The starting design is a nanobody that meets its target, a 2Fe-2S iron-sulfur cluster-binding protein from Bacillaceae, with all three CDR loops. Every structure here is modelled, and every verdict on binding is a computed prediction, not a measurement.

Target sequence: MKKDASARKDSFPSAPIEKKKPQKRPMKSVRPDVKNQRIVLSQKGNKYYVQPEKGKVLLDAALKQSQDVDYKCRKGTCGKCAVTVESGKDWLMPPSEREQSRLKEQVNKGVRLACQAVTR

Starting nanobody: QVQLVESGGGLVQPGGSLRLSCAASGFTDSIFTMGWFRQDPGKEREFVAALNWDYGVTAYADSVKGRFTISRDNAKNTLYLQMNNPKPEDTAVYYCARTEGGGGFGRLDAYAYWGQGTQVTVSS

Backbone model:
Amino acid sequence: MKKDASARKDSFPSAPIEKKKPQKRPMKSVRPDVKNQRIVLSQKGNKYYVQPEKGKVLLDAALKQSQDVDYKCRKGTCGKCAVTVESGKDWLMPPSEREQSRLKEQVNKGVRLACQAVTR
Amino acid sequence: QVQLVESGGGLVQPGGSLRLSCAASGFTDSIFTMGWFRQDPGKEREFVAALNWDYGVTAYADSVKGRFTISRDNAKNTLYLQMNNPKPEDTAVYYCARTEGGGGFGRLDAYAYWGQGTQVTVSS
């Protein structure tokens, strides 16, 4: 796709996305419950908070929860959906063959392809 | 060439309604987000609402939730902003914007394409 040079404003602040704020501090003695079901992602210096949806693709869950992770191809080929998993790795199935092939060593550093990663 | 053209701006009374349109033409990609931003003179553009075209998911700034509705017509490649119960604080130039790829929502730097803007004035 050819990139068109459309107007860009040099004085842009990042416009904040409205996100629900956590109301509670982390629990000291963790019991498995719904409040601990969250994945924290980072991408391009932005953080995203995703409640896992059993068996769903991470990108689908993120977008349905208004977490605007960047992506493009949704096929695991372009890499635009790459995210670092800051916490909640246990809510994700192991990296797929597609993710391992595209990300290689980055998988060992906690990077996943949001369009390929599946939540438990 | 690619183009975003806003229309529907004008003068509206508080408590009335107005619908903005943004017609997109010349684009060949199928994965994108479109949104509305607004700007007062001398201030930075602020997010109003966005719609991920691929997933159909919407997001709104707190200041417009419950009053404004973003929607689309796929057949016409047109984005809408229904502005109900506008307030004087909603007076601004409203811009239509579009990303390359999905995501973006309220992040200004994600939007690669911008319309010319349409003035909305809410009488006080």

Residues are numbered sequentially along each chain, not by an antibody scheme. Target Y71, in a loop, is surrounded by binder I31 from CDR1, N52, D54 and Y55 from CDR2, and the backbone of G102 from CDR3. Farther along CDR3, F105 and R107 engage target D68. All changes are made in the nanobody, each time to the baseline, the best design so far.

What happens with G to M at position 103 and Y to H at position 113, both in CDR3? G103 grazes target D68 through Y71, while Y113 makes no lasting contact. The result is a large predicted loss, with no reliable pose. Methionine may crowd the target loop, though either change could be responsible.

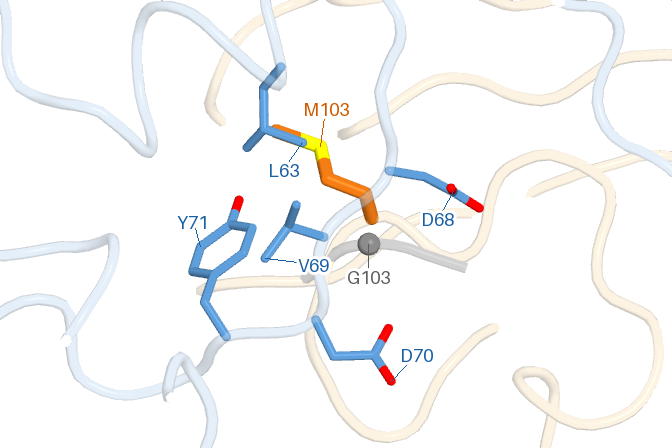
G to M at position 103, overlaid on the baseline pose near target D68 through Y71, with the old side chain gray, the new one orange and target residues blue. The close-ups each come from a single predicted structure, whose polar contacts are dashed; some don't hold up in repeat predictions, and the text doesn't count them.

What about G to M at position 101 alone? This CDR3 glycine lightly touches target Y71 and K72. The change is predicted to weaken binding greatly, and the model cannot place the nanobody with confidence. In this setting, the loop may not accommodate a long side chain.

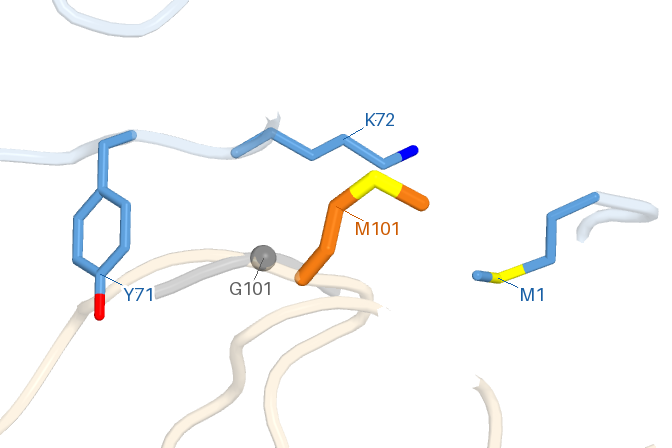
G to M at position 101, overlaid on the baseline pose near target Y71 and K72.

How do G to N at position 102 and R to N at position 107 fare? G102 pairs its backbone with that of target Y71; R107 forms salt bridges with target D68 and D70 and hydrogen-bonds to the D68 backbone. A large predicted loss follows, without a dependable pose. Short, neutral asparagine cannot replace those salt bridges, and losing the glycine may also strain the loop.

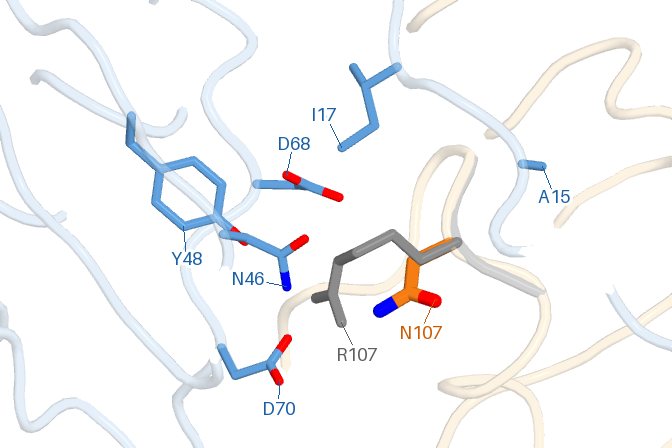
R to N at position 107, overlaid on the baseline pose near target D68 and D70.

What comes of I to L at position 31 with F to D at position 105? I31 rests against target Y71, and F105 against target I17, S66 and D68. Predicted binding weakens sharply, and no convincing pose emerges. Aspartate could be repelled by target D68, but the leucine may matter too.

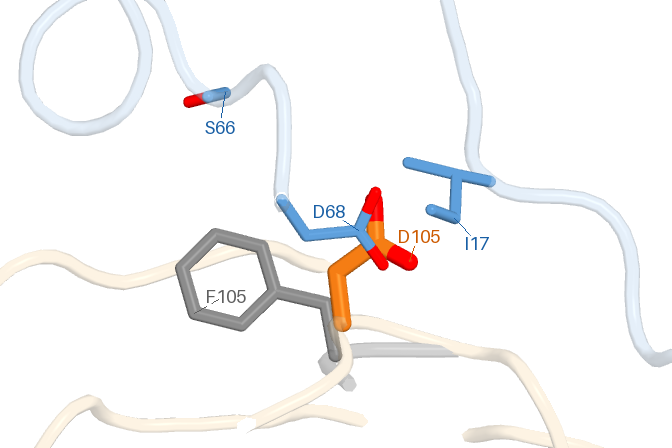
F to D at position 105, overlaid on the baseline pose near target I17, S66 and D68.

What about N to D at position 52 and D to G at position 109? N52 hydrogen-bonds to target Y71; D109, in CDR3, has no stable contact. This is a predicted gain and becomes the baseline. D52 keeps the bond and also packs against Y71. As the pose shifts, binder D54 packs on Y71 too, and binder G104 pairs its backbone with target D68. Aspartate may accept the tyrosine's hydrogen bond better, while glycine may relax CDR3.

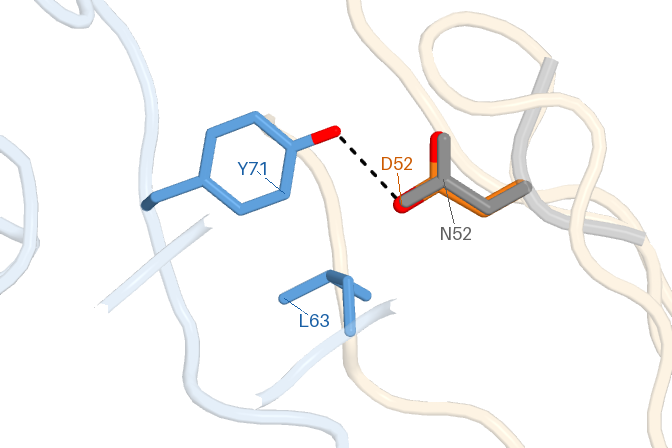
N to D at position 52, beside target L63 and Y71.

And D to N at position 52 with G to E at position 109? D52 bonds to and packs against target Y71, while G109 has no regular partner. The pair is predicted to weaken binding. N52 keeps only the hydrogen bond, and E109 finds no steady contact. The recent D54 and G104 contacts vanish, along with a backbone bond from binder E100 to target K80. This supports D52 and G109 together without separating their effects.

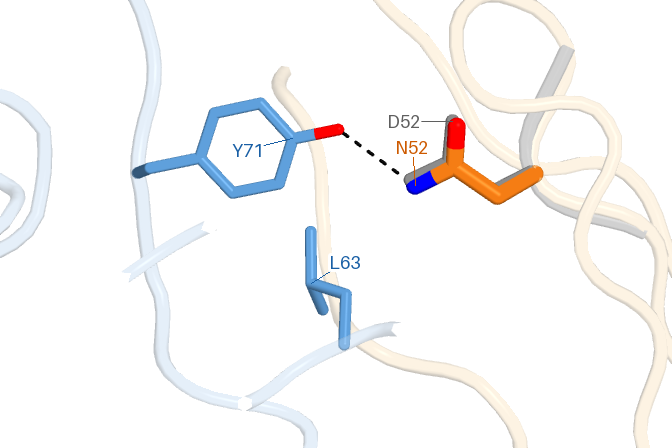
D to N at position 52 near target L63 and Y71, with the old binder overlaid on the new pose.

How does I to L at position 31 do alongside G to Y at position 103? I31 leans on target Y71, and G103 skims target D68 through Y71. The predicted loss is large, leaving no trustworthy pose. Bulk at 103 may again be the trouble, though leucine at 31 has also appeared in both of the designs that place it under suspicion only in company with another change.

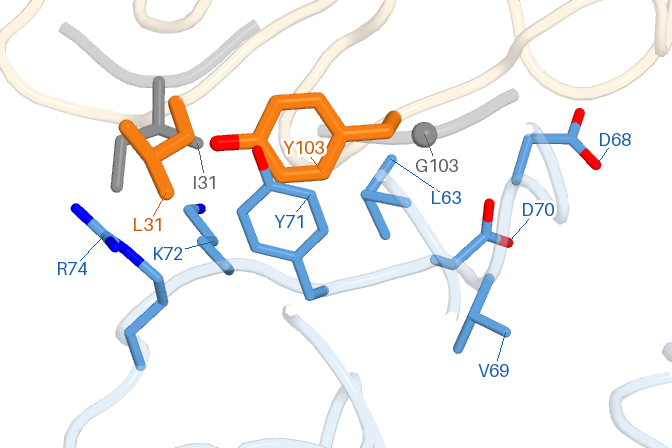
G to Y at position 103 and I to L at position 31, overlaid on the baseline pose near target D68 through K72.

What does G to Y at position 106 do? This CDR3 glycine only brushes target D68. The change is predicted to strengthen binding greatly and is carried forward. Y106 packs against target S66 and D68 and makes a backbone hydrogen bond to D68, while the shifted pose brings binder I31 against target K72. The ring probably covers surface that glycine left bare.

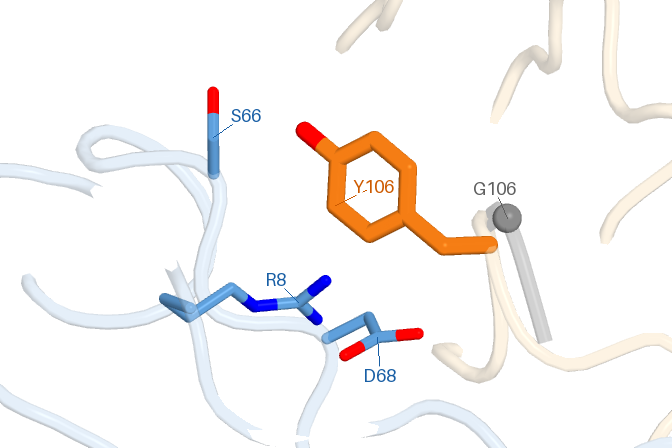
G to Y at position 106 near target S66 and D68, with the old binder overlaid on the new pose.

What follows from T to E at position 58 and G to M at position 101? T58, in CDR2, has no persistent contact, and G101 grazes target Y71 and K72. A predicted gain makes this the new baseline. E58 stays out of contact, but M101 packs against target D70 and K80. In the adjusted pose, target K72 gains a salt bridge with binder D29 and backbone hydrogen bonds from binder I31 and E100. The same methionine fared badly in the starting design, so its value seems to depend on the intervening changes or on E58.

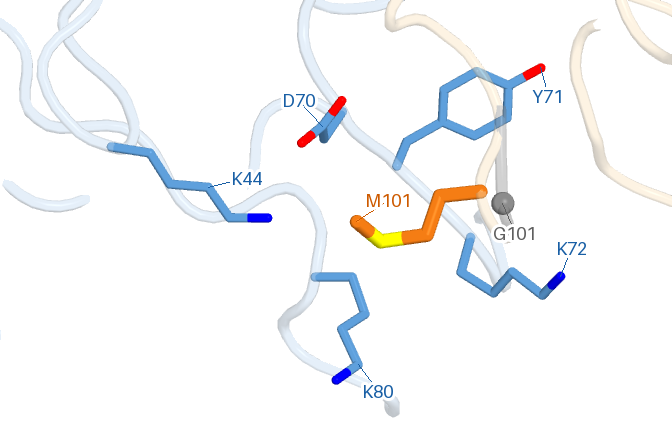
G to M at position 101 near target D70 and K80, with the old binder overlaid on the new pose.

What about Y to L at position 55 with M to G at position 101? Y55 touches target L59, D60, L63, Y71 and R74 and hydrogen-bonds to D60; M101 lies against target D70 and K80. Together they bring a large predicted loss. L55 gives up L59 and D60, G101 merely brushes Y71, and the three new links to K72 disappear. Leucine lacks tyrosine's reach and hydroxyl, and methionine may have been holding the pose near K72.

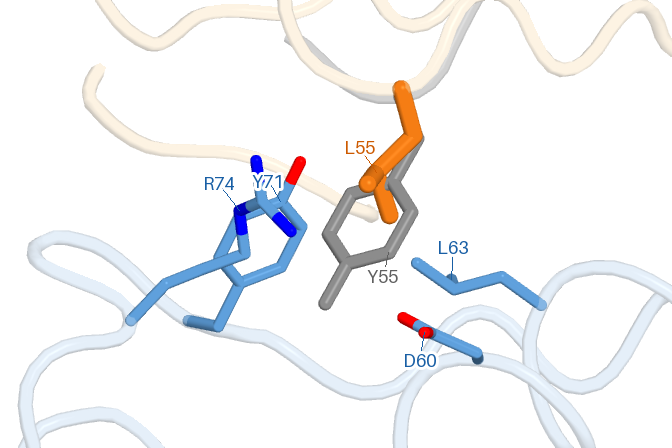
Y to L at position 55 near target D60, L63, Y71 and R74, with the old binder overlaid on the new pose.

How do D to E at position 54 and Y to R at position 106 turn out? D54 hydrogen-bonds to target Y71 and forms a salt bridge with target R74; Y106 covers target S66 and D68. Binding is predicted to be much weaker. E54 keeps the salt bridge and packs on R74 but loses Y71, and R106 retains only the backbone bond to D68. Side-chain length and shape appear to matter beyond matching charges.

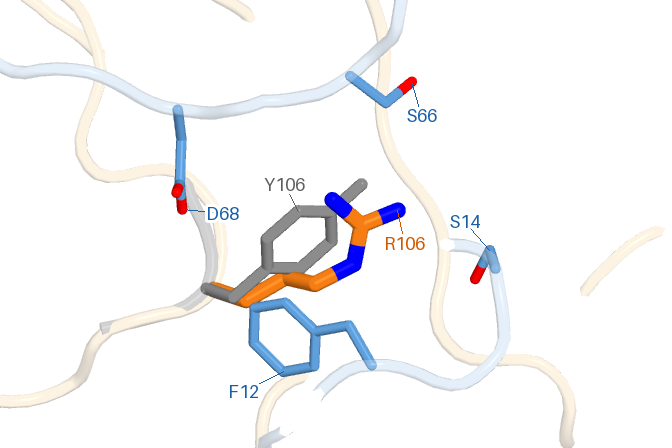
Y to R at position 106 near target S66 and D68, with the old binder overlaid on the new pose.

What results from G to S at position 104 and R to I at position 107? G104 pairs with the backbone of target D68. R107 bridges target D68 and D70 and hydrogen-bonds to target Y48 and the D68 backbone. The outcome is a large predicted loss with no credible pose. Like asparagine, isoleucine removes the charge facing two acids, although serine may also distort the loop.

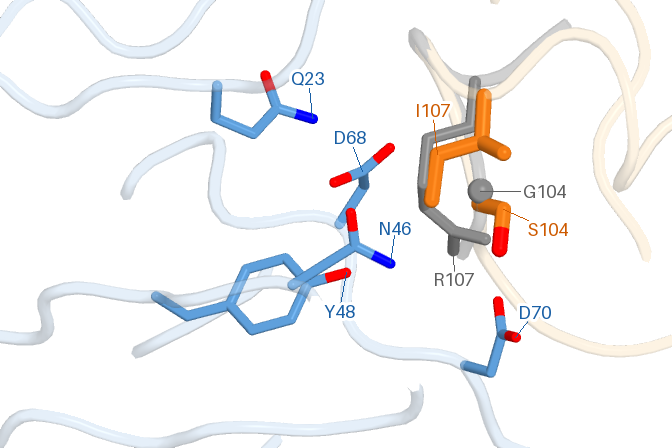
R to I at position 107 and G to S at position 104, overlaid on the baseline pose near target Y48, D68 and D70.

What does Y to G at position 106 do by itself? Y106 packs on target S66 and D68, with a backbone bond to the latter. The change is predicted to weaken binding severely. G106 only grazes target M1 and D68, and binder F105 slips off target L63. The tyrosine thus seems to support its neighbor as well as making its own contacts.

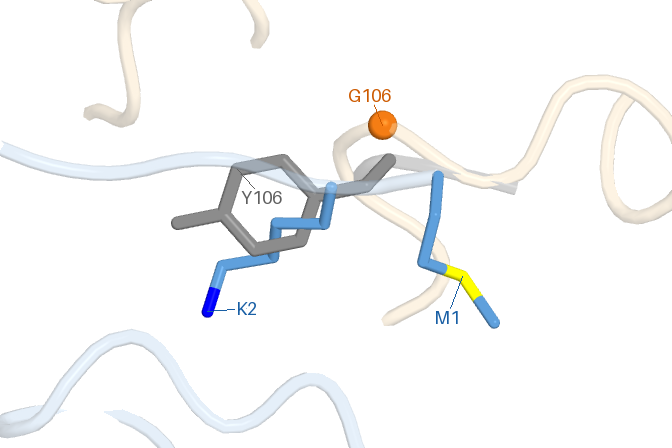
Y to G at position 106 near target M1 and K2, with the old binder overlaid on the new pose.

And V to A at position 57 with Y to F at position 106? V57, in CDR2, sits against target L63 and K64, and Y106 against target S66 and D68. This gives a predicted loss. F106 preserves the tyrosine's contacts, but A57 scarcely reaches L63. Binder Y55 shifts toward target K64 and the D60 backbone, losing L59, Y71 and its earlier bond to D60. That points toward the smaller alanine, without clearing phenylalanine.

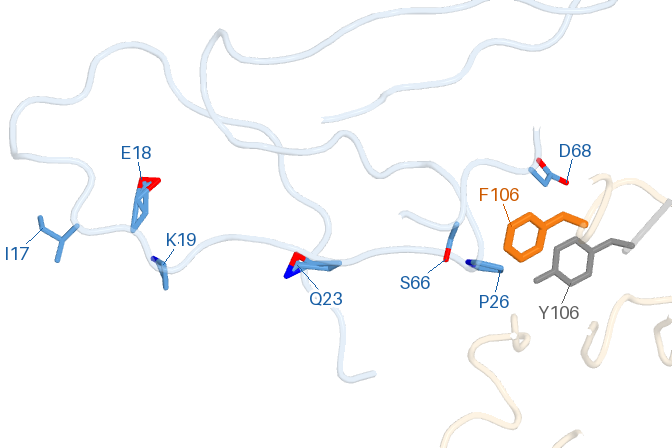
Y to F at position 106, near target S66 and D68.

What happens with I to T at position 31 and F to L at position 105? I31 packs on target Y71, K72 and C73, and F105 on target L63, S66 and D68. A large loss is predicted. Both positions keep their backbone bonds, to K72 and D68 respectively, but T31 loses C73 and L105 loses L63 and S66. Binder D54 also stops hydrogen-bonding to Y71. The smaller side chains probably leave gaps.

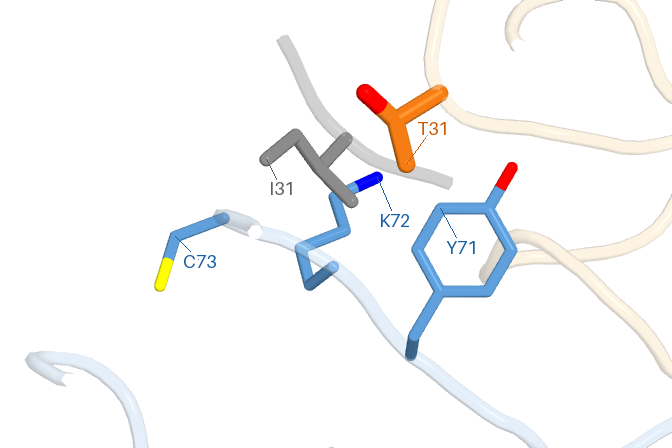
I to T at position 31, beside target Y71, K72 and C73.

The best design overall carries N to D at position 52, T to E at position 58, G to M at position 101, G to Y at position 106 and D to G at position 109. It is a large predicted gain over the start, with a confidently modelled interface.

Final nanobody: QVQLVESGGGLVQPGGSLRLSCAASGFTDSIFTMGWFRQDPGKEREFVAALDWDYGVEAYADSVKGRFTISRDNAKNTLYLQMNNPKPEDTAVYYCARTEMGGGFYRLGAYAYWGQGTQVTVSS

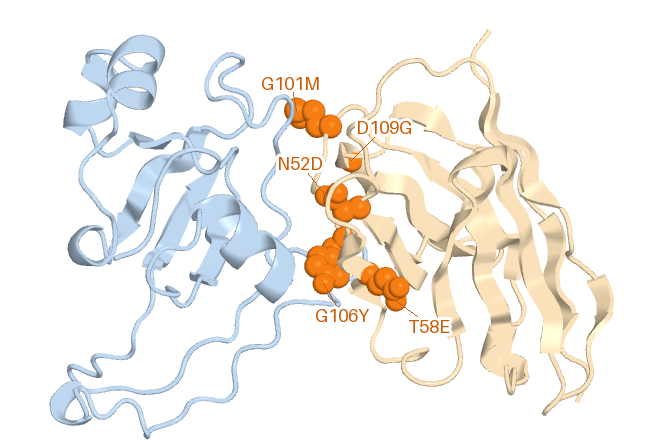
The final complex, with the target pale blue, the binder pale orange and side chains that differ from the start as orange spheres.

The predictions favor a binder that grips the target loop from D68 to R74 and the neighboring helix. Around target Y71, they favor short acids at binder positions 52 and 54 and isoleucine at 31, with binder D29 meeting target K72. The helical patch around target L63 suits tyrosine at 55 and valine at 57. In CDR3, they favor aromatic rings at 105 and 106, arginine at 107 facing target D68 and D70, and glycines at 102 through 104, where the backbone runs close to the target. Methionine at 101 is favored only alongside the other retained changes.

The predictions argue against bulk at 103, an acid at 105, losing the charge at 107, lengthening the acid at 54, and shrinking the packing side chains. Most of these warnings come from paired changes; the clearest single-position evidence is for tyrosine over glycine at 106.